A binder at this site had to reconcile two kinds of chemistry: a helix bearing acidic, basic and aliphatic side chains, and an adjacent strand offering both nonpolar surface and backbone hydrogen-bonding groups. The target was a putative Se/S carrier protein-like domain-containing protein from Eubacteriales, and the binder was a nanobody. All structures and outcomes were computed, and none was measured in an assay.

Target sequence: MKKTVFVFGTLTYTQRGREALRRRGILTKIIRTPVQYRNGSCGYSLLVINRVDESVEILRAMNIPVQGVYPADLE

Starting nanobody: QVQLVESGGGLVQAGGSLRLSCAASGLTSGFPFMGWFRQAPGKEREFVAAITRLGSTDYADSVKGRFTISRDNSKNTQYLQMNSLKPEDTAVYYCAATSNFNPDAVKNIQYWGQGTQVTVSS

This is the structural model for those sequences.
Amino acid sequence: MKKTVFVFGTLTYTQRGREALRRRGILTKIIRTPVQYRNGSCGYSLLVINRVDESVEILRAMNIPVQGVYPADLE
Amino acid sequence: QVQLVESGGGLVQAGGSLRLSCAASGLTSGFPFMGWFRQAPGKEREFVAAITRLGSTDYADSVKGRFTISRDNSKNTQYLQMNSLKPEDTAVYYCAATSNFNPDAVKNIQYWGQGTQVTVSS
């Protein structure tokens, strides 16, 4: 998968997700959730540029609440 | 458009084995989660198994130790190996795919296959 958006329910969960990934060497960027993926969220997400499949595993293992995972390359 | 096509269903005696396959088409990058659900006559559709792109799995308690889910990302295909089959496993089995992080609930599945019948005779 190329650039991918991980949607979170709160900024706090987004920040925890970024830190969990950072500790494993995966750099991410907090962005505003693209409008097409906003479904009751507070509008914050992580942009994950590479190692997306590993990021899914890490966030699952740490029980960090992620709402969904969507492609970023559609805009 | 996304299509999920199941195959491998059929009739098998109790204690036997069957392998289900599900090929996905119309995907640009694949789904983070694929899985299987089943529906017996007169019952609600229930979770069976799910798998991530890297192969992490989750199973319903009723099938743990007997069923194994796997996936081949190069073919965009997932498999369910069903061993030690029981009459209680008789159901229509549905392939499922989703981007939702909770793939064990019917409401969270984005795409469904048409289903394949598995019948286990005593």
């Amino acid at each position: 998968m190329k650039k991918t958006v991980f949607v979170f329910g709160t900024l706090t969960y987004t920040q925890r997700g970024r830190e969990a990934l950072r500790r494993r060497g995966i750099l991410t960027k907090i962005i505003r959730t693209p409008v097409q993926y906003r479904n009751g969220s507070c509008g914050y997400s992580l942009l994950v540029i590479n190692r997306v499949d590993e990021s899914v595993e890490i966030l699952r293992a740490m029980n960090i609440p992620v709402q969904g995972v969507y492609p970023a390359d559609l805009e | 458009q996304v299509q999920l096509v199941e195959s491998g269903g059929g009739l098998v005696q109790a204690g036997g084995s069957l392998r289900l396959s599900c090929a996905a088409s119309g995907l640009t990058s694949g789904f983070p989660f694929m899985g299987w659900f089943r529906q017996a006559p007169g019952k609600e559709r229930e979770f069976v198994a799910a798998i991530t792109r890297l192969g992490s799995t989750d199973y319903a308690d009723s099938v743990k130790g007997r069923f194994t889910i796997s996936r081949d990302n190069s073919k965009n295909t997932q498999y369910l190996q069903m061993n030690s089959l029981k009459p209680e496993d008789t159901a229509v089995y549905y392939c499922a795919a989703t981007s939702n992080f909770n793939p064990d609930a019917v409401k969270n599945i984005q795409y469904w296959g048409q289903g394949t019948q598995v019948t286990v005779s005593s």

Numbering ran sequentially along each chain, not by an antibody scheme. The nanobody's CDR1 and CDR2 loops initially met the target helix spanning Asp53 to Arg60, while CDR3 reached both this helix and the strand from Gln67 to Pro71. Each candidate was made from, and compared with, the best design so far, called the template. All changes were in the binder.

## Candidate 1

Threonine 52 was changed to glutamine and phenylalanine 101 to tryptophan. Thr52, in CDR2, had hydrogen-bonded to the target's Glu57 and lain against Arg60; Phe101, in CDR3, had contacted its Val56, Arg60, Val66 and Val69. The predicted consequence was greatly weakened binding. No reliable complex emerged, and neither enlargement could be blamed separately.

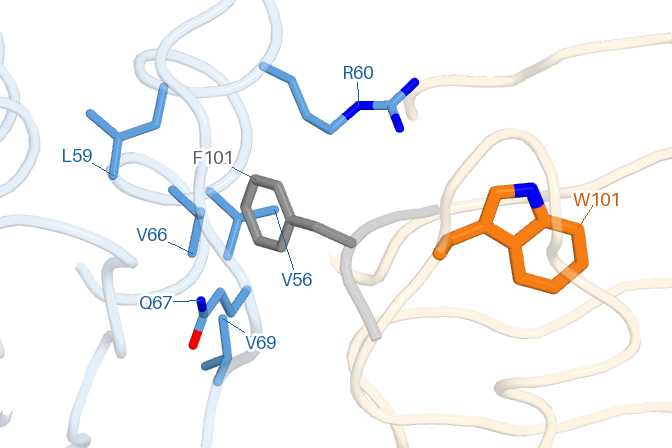
Phenylalanine 101 to tryptophan, overlaid on the template's pose near target Val56, Arg60, Val66 and Val69, with the old side chain gray, the new one orange and target residues blue. Only one of the repeated predictions is pictured each time, with dashes for its possible hydrogen bonds; the text goes by what most predictions agree on, which may be fewer bonds.

## Candidate 2

Serine 99, in CDR3, was changed to asparagine. The serine had hydrogen-bonded to the backbone of the target's Val69 and rested on Tyr70. This change pushed predicted binding upward, and the candidate became the template. Asn99 made the same contacts, so they did not explain the gain.

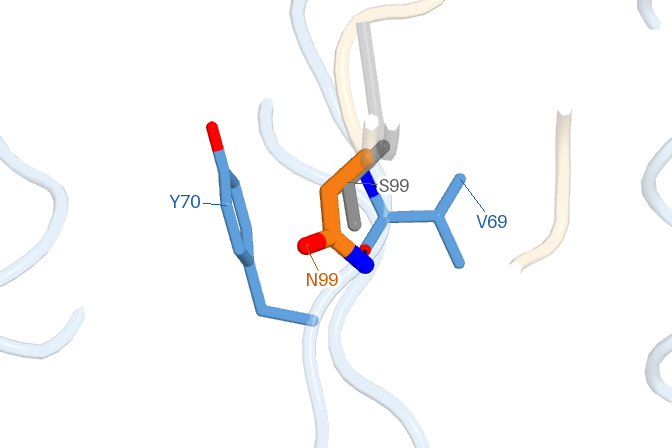
Serine 99 to asparagine, beside target Val69 and Tyr70.

## Candidate 3

Proline 32 was changed to tyrosine and threonine 52 to proline. Pro32, in CDR1, had only grazed the target's Val69, while Thr52 had engaged Glu57 and Arg60. When both were introduced, predicted binding weakened sharply, and the binder could not be placed with confidence. Proline lacks the hydroxyl that had bonded to the helix, and tyrosine may have been too bulky; either could have been responsible.

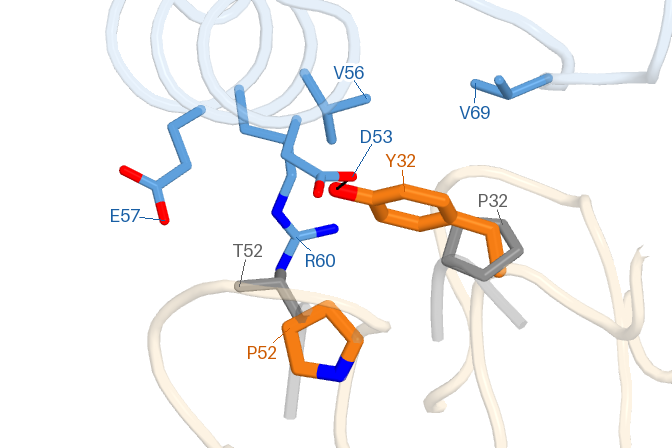
Proline 32 to tyrosine and threonine 52 to proline, near target Val56, Glu57, Arg60 and Val69.

## Candidate 4

Leucine 54, in CDR2, was changed to lysine. It had lain across the target's Asp53, Glu54 and Glu57. The swap left an about equally good predicted binder, and the template was kept. Lys54 touched Asp53 and Glu57 but formed no salt bridge, suggesting that a positive charge gained little merely from being near acids.

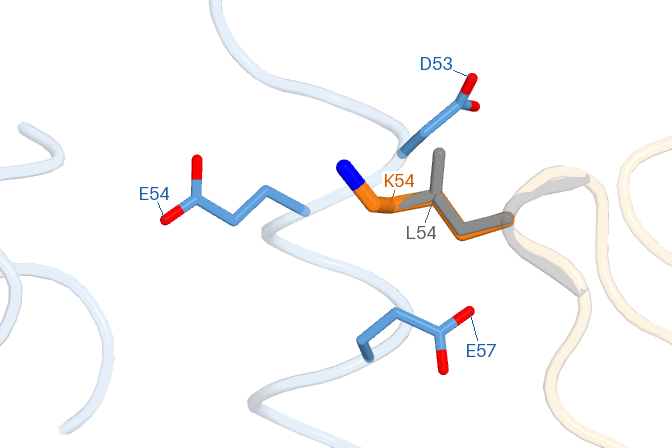
Leucine 54 to lysine, facing target Asp53, Glu54 and Glu57.

## Candidate 5

Proline 32 was changed to threonine and aspartate 58 to methionine. Pro32 had brushed the target's Val69, and Asp58, in CDR2, had formed a salt bridge with its Arg60. The pair amounted to a large downgrade in predicted binding. Thr32 reached the target's Val56, Met58 merely leaned on Arg60, and the binder's Phe101 lost a contact with Leu59. The missing salt bridge was a plausible but unisolated cause.

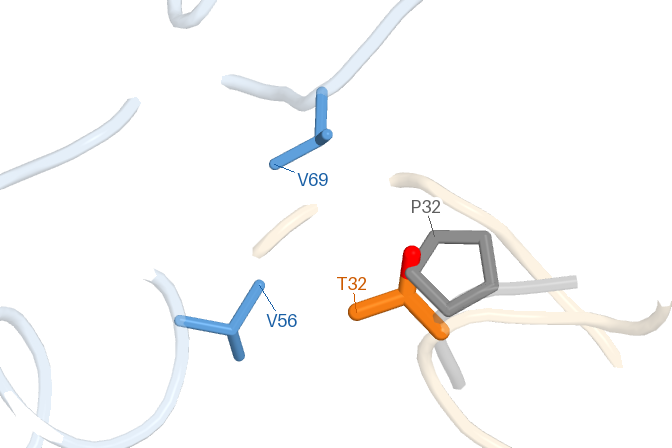
Proline 32 to threonine, near target Val56 and Val69.

## Candidate 6

Arginine 53 was changed to serine and asparagine 100 to glycine. The binder's Arg53, in CDR2, had formed a salt bridge with the target's Asp53, while Asn100, in CDR3, had skimmed Gln67 and Gly68. The computed consequence was far weaker binding, with no dependable pose. Serine could not supply the charge pair, and glycine may have loosened the loop.

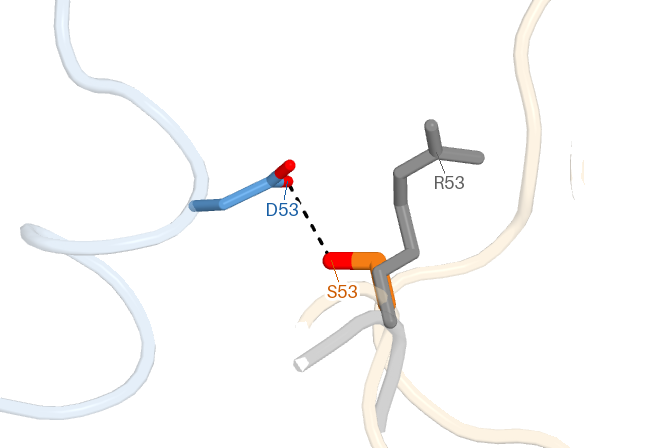
Arginine 53 to serine, opposite target Asp53.

## Candidate 7

Phenylalanine 101 was changed to proline. In this template it had packed among the target's Val56, Leu59, Arg60, Val66 and Val69 and made a backbone hydrogen bond with Gln67. The change drove predicted binding steeply downward, and no credible complex was found. Proline has neither a broad aromatic face nor a backbone NH, so it probably compromised both packing and strand pairing.

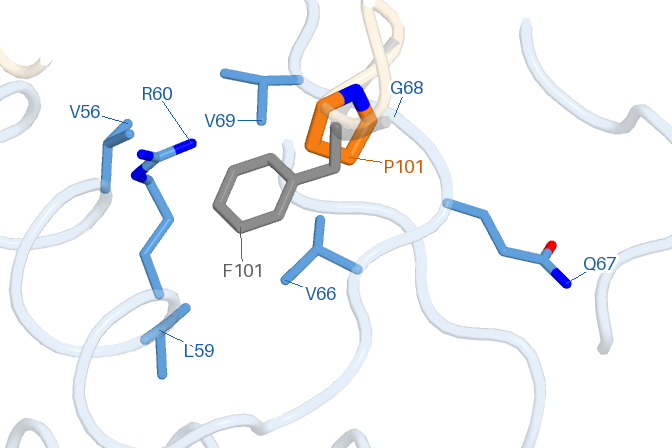
Phenylalanine 101 to proline, among target Val56, Leu59, Arg60, Val66, Gln67 and Val69.

## Candidate 8

Phenylalanine 101 was changed to tryptophan alone, in the same largely nonpolar pocket between the target's helix and strand. With this change, predicted binding improved, and the candidate became the template. Trp101 kept the earlier contacts and also packed against Gln67. The binder's Phe33 gained contact with the target's Val56, and Asn100 a hydrogen bond to Tyr70. The larger ring probably filled the pocket better. This cast suspicion on Gln52 in candidate 1, although that candidate also lacked Asn99.

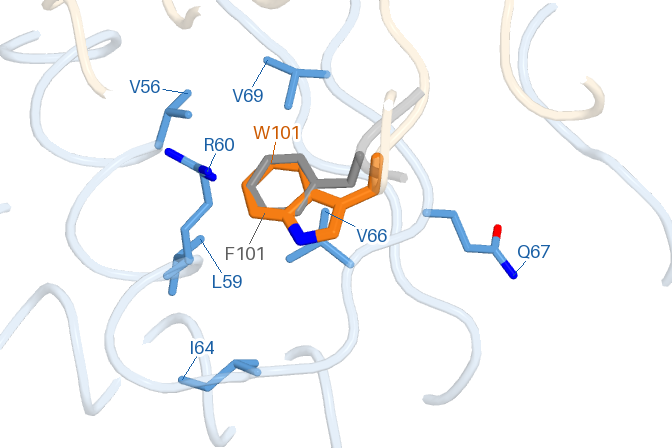
Phenylalanine 101 to tryptophan, surrounded by target Val56, Leu59, Arg60, Val66, Gln67 and Val69.

## Candidate 9

Asparagine 100, now hydrogen-bonded to the target's Tyr70, was changed to aspartate. The substitution left a much weaker predicted binder, without a trustworthy pose. Because the two side chains are nearly the same shape, the added charge or the lost amide donor was the likely cause.

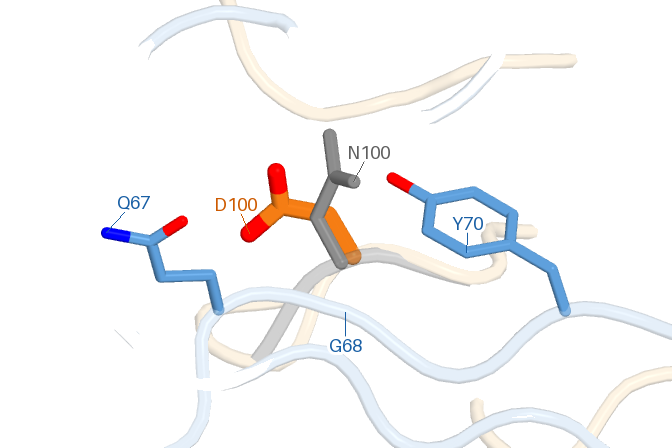
Asparagine 100 to aspartate, near target Gln67, Gly68 and Tyr70.

## Candidate 10

Threonine 52 and asparagine 100 were both changed to isoleucine. They had hydrogen-bonded to the target's Glu57 and Tyr70, respectively. Together they were a severe downgrade to predicted binding, and the pose became uncertain. Isoleucine's side chain could replace neither bond, but the two effects were not separated.

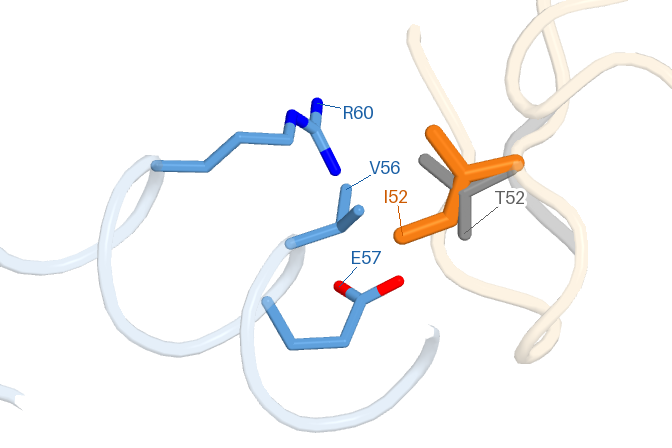
Threonine 52 to isoleucine, overlaid on the template's pose near target Val56, Glu57 and Arg60.

## Candidate 11

Asparagine 99 was changed to glutamine. It had bonded to the backbone of the target's Val69 and packed against Tyr70. The predicted consequence was a major loss of binding, with no reliable placement. Since serine and asparagine had both fitted, glutamine was probably too long for this close approach to the strand.

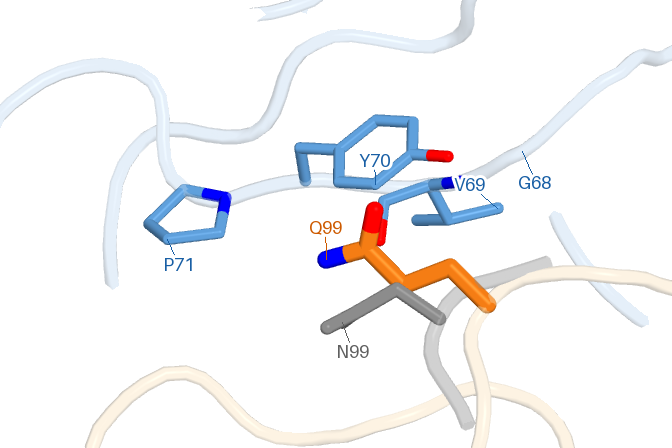
Asparagine 99 to glutamine, overlaid on the template's pose beside target Val69 and Tyr70.

## Candidate 12

Lysine 107, a CDR3 residue with no persistent target contact, was changed to glycine. Predicted binding moved essentially nowhere, and the template stood. Gly107 also stayed clear of the target, although the binder's Trp101 picked up a contact with its Gly68. The lysine side chain appeared dispensable.

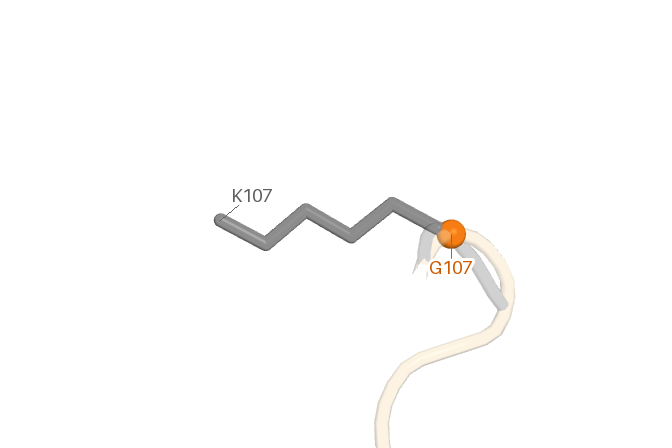
Lysine 107 to glycine, with no target residue near enough to be drawn.

## Candidate 13

Serine 29 was changed to tryptophan and proline 32 to valine, both in CDR1. Ser29 had made no lasting contact, and Pro32 had only grazed the target's Val69. Once both were introduced, predicted binding improved, and this candidate became the template. Trp29 covered the target's Thr4, Val69, Tyr70 and Pro71, while Val32 met Val56 and Val69. Both probably buried more nonpolar surface, though their shares could not be assigned from this comparison.

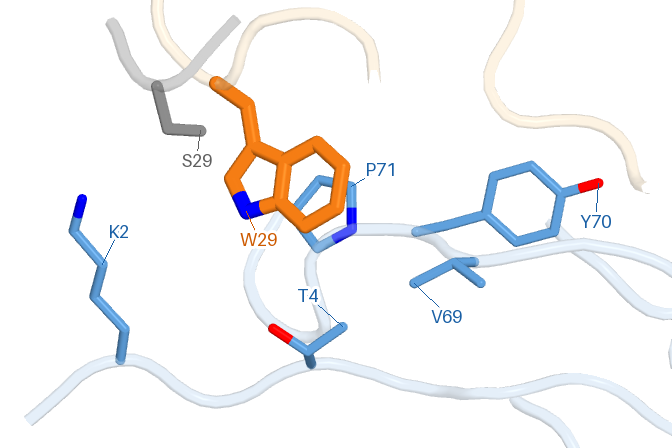
Serine 29 to tryptophan, near target Thr4, Val69, Tyr70 and Pro71.

## Candidate 14

Tryptophan 29, lying on the target's Thr4, Val69, Tyr70 and Pro71, was changed back to serine, with Val32 retained. The reversal left a far weaker predicted binder. Ser29 made no stable contact. This isolated the tryptophan as an important contributor, probably because its broad ring could span a patch that serine could not reach.

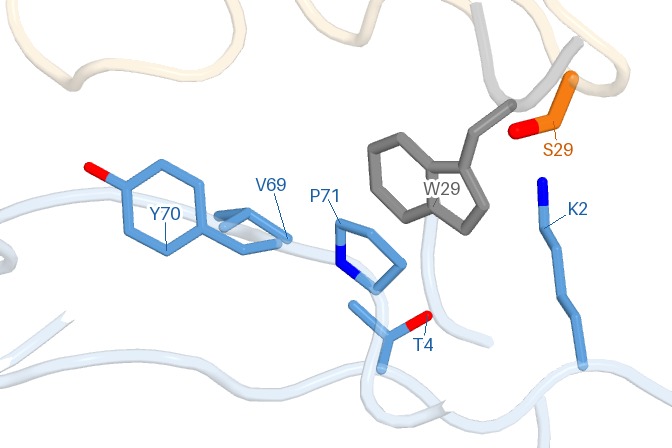
Tryptophan 29 to serine, near target Thr4, Val69, Tyr70 and Pro71.

## Candidate 15

Threonine 28 was changed to glycine and glycine 30 to tyrosine. Neither CDR1 residue had touched the target consistently. The pair was a downgrade to predicted binding. Gly28 stayed unengaged, Tyr30 only brushed the target's Met1, and the binder's Trp29 lost contact with Val69. Altering both neighbors may have shifted the tryptophan.

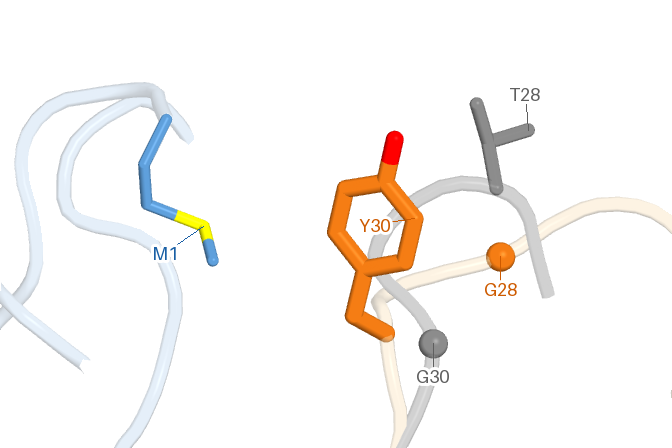
Threonine 28 to glycine and glycine 30 to tyrosine, near target Met1.

## Candidate 16

Alanine 105, in CDR3 and without regular target contact, was changed to isoleucine. The computed consequence was greatly weakened binding, and no pose could be assigned confidently. Direct contacts offered no explanation; the branched side chain may have disturbed the loop's own shape.

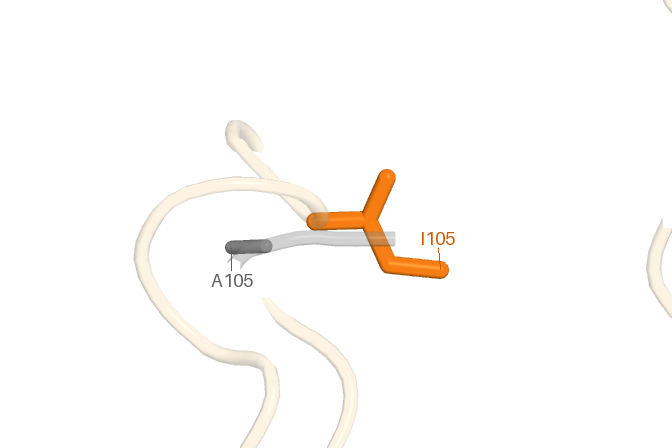
Alanine 105 to isoleucine, with no target residue within drawing range.

## Candidate 17

Glycine 30 was changed to tyrosine and alanine 105 to isoleucine. Neither had held a target contact in the template. The combination pushed predicted binding far downward. Ile105 remained unengaged, but Tyr30 packed against the target's Val52, Asp53, Val56 and Val69 and hydrogen-bonded to Asp53. CDR3 also gained contacts, including hydrogen bonds to the target's backbone at Ile64 and Val69. However, the binder's Trp29 lost Thr4 and Val69, and its Thr52 no longer packed on Glu57. The new contacts apparently did not offset these losses or the cost of Ile105.

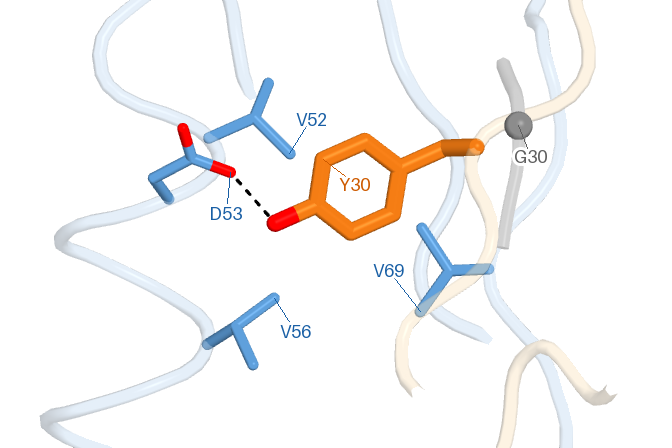
Glycine 30 to tyrosine, with the template overlaid on the new pose near target Val52, Asp53, Val56 and Val69.

## Candidate 18

Valine 32, which had touched the target's Val56 and Val69, was changed to threonine. Predicted binding stayed about the same, and the template was retained. The similarly shaped Thr32 kept only the Val56 contact, suggesting that the Val69 contact mattered little. This tolerance also pointed toward Met58 as the problem in candidate 5, albeit on a different template.

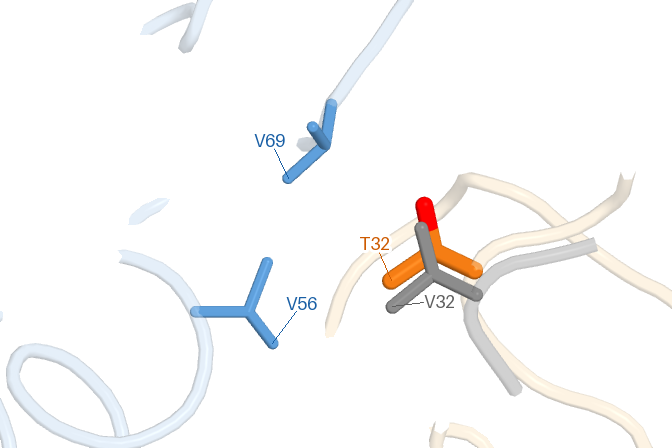
Valine 32 to threonine, beside target Val56 and Val69.

## Candidate 19

Tryptophan 29 was changed to serine and arginine 53 to histidine. Trp29 had covered the target's Thr4, Val69, Tyr70 and Pro71, and the binder's Arg53 had paired with the target's Asp53. The swaps left a much poorer predicted binder, with no convincing pose. Removing Trp29 had already proved costly alone; the shorter, mostly neutral histidine probably forfeited the salt bridge as well.

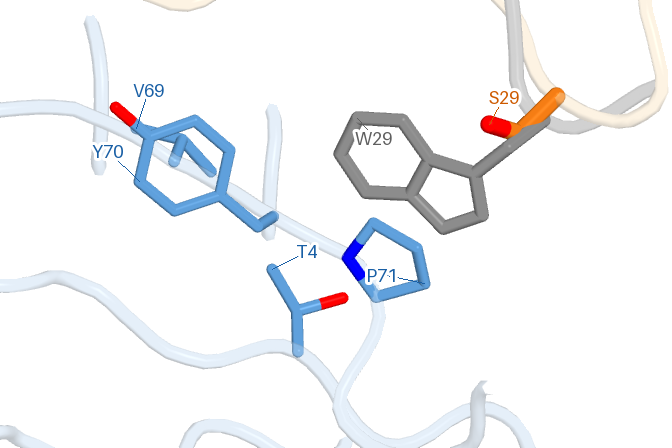
Tryptophan 29 to serine, overlaid on the template's pose near target Thr4, Val69, Tyr70 and Pro71.

## The resulting design

Candidate 13 was the best overall, with a confidently modelled interface and far better predicted binding than the start. It carried serine 29 to tryptophan, proline 32 to valine, serine 99 to asparagine and phenylalanine 101 to tryptophan.

Its sequence: QVQLVESGGGLVQAGGSLRLSCAASGLTWGFVFMGWFRQAPGKEREFVAAITRLGSTDYADSVKGRFTISRDNSKNTQYLQMNSLKPEDTAVYYCAATNNWNPDAVKNIQYWGQGTQVTVSS

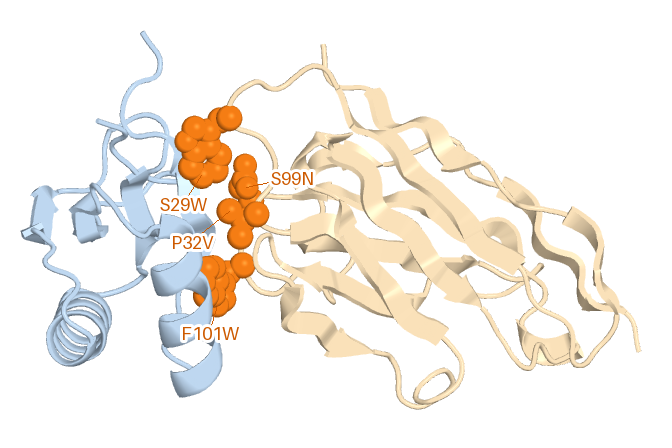
The whole final complex, with the target pale blue, the binder pale orange and side chains that differ from the start as orange spheres.

## What the predictions favored

The predictions favored two large aromatic anchors on the binder. Trp101 filled the pocket lined by the target's Phe6, Val56, Leu59, Arg60, Val66 and Val69, and Trp29 covered its Thr4, Val69, Tyr70 and Pro71. Along the strand, they favored backbone hydrogen bonds from binder positions 99 and 101, with short, neutral amides at 99 and 100. Binder position 32 accepted valine or threonine, while 54 and 107 each tolerated the one change tried.

At the helix, the favored design kept the binder's Thr52 and Ser56 bonded to the target's Glu57, and Arg53 paired with its Asp53. Every candidate altering binder position 52, 53 or 58 fared much worse, though always with a second change present. The clearest things to avoid in the binder were proline at 101, aspartate at 100, glutamine at 99, isoleucine at 105 and loss of Trp29. Tyrosine at 30 also looked unpromising, since both candidates carrying it lost some of the tryptophan's contacts and were predicted to bind less well.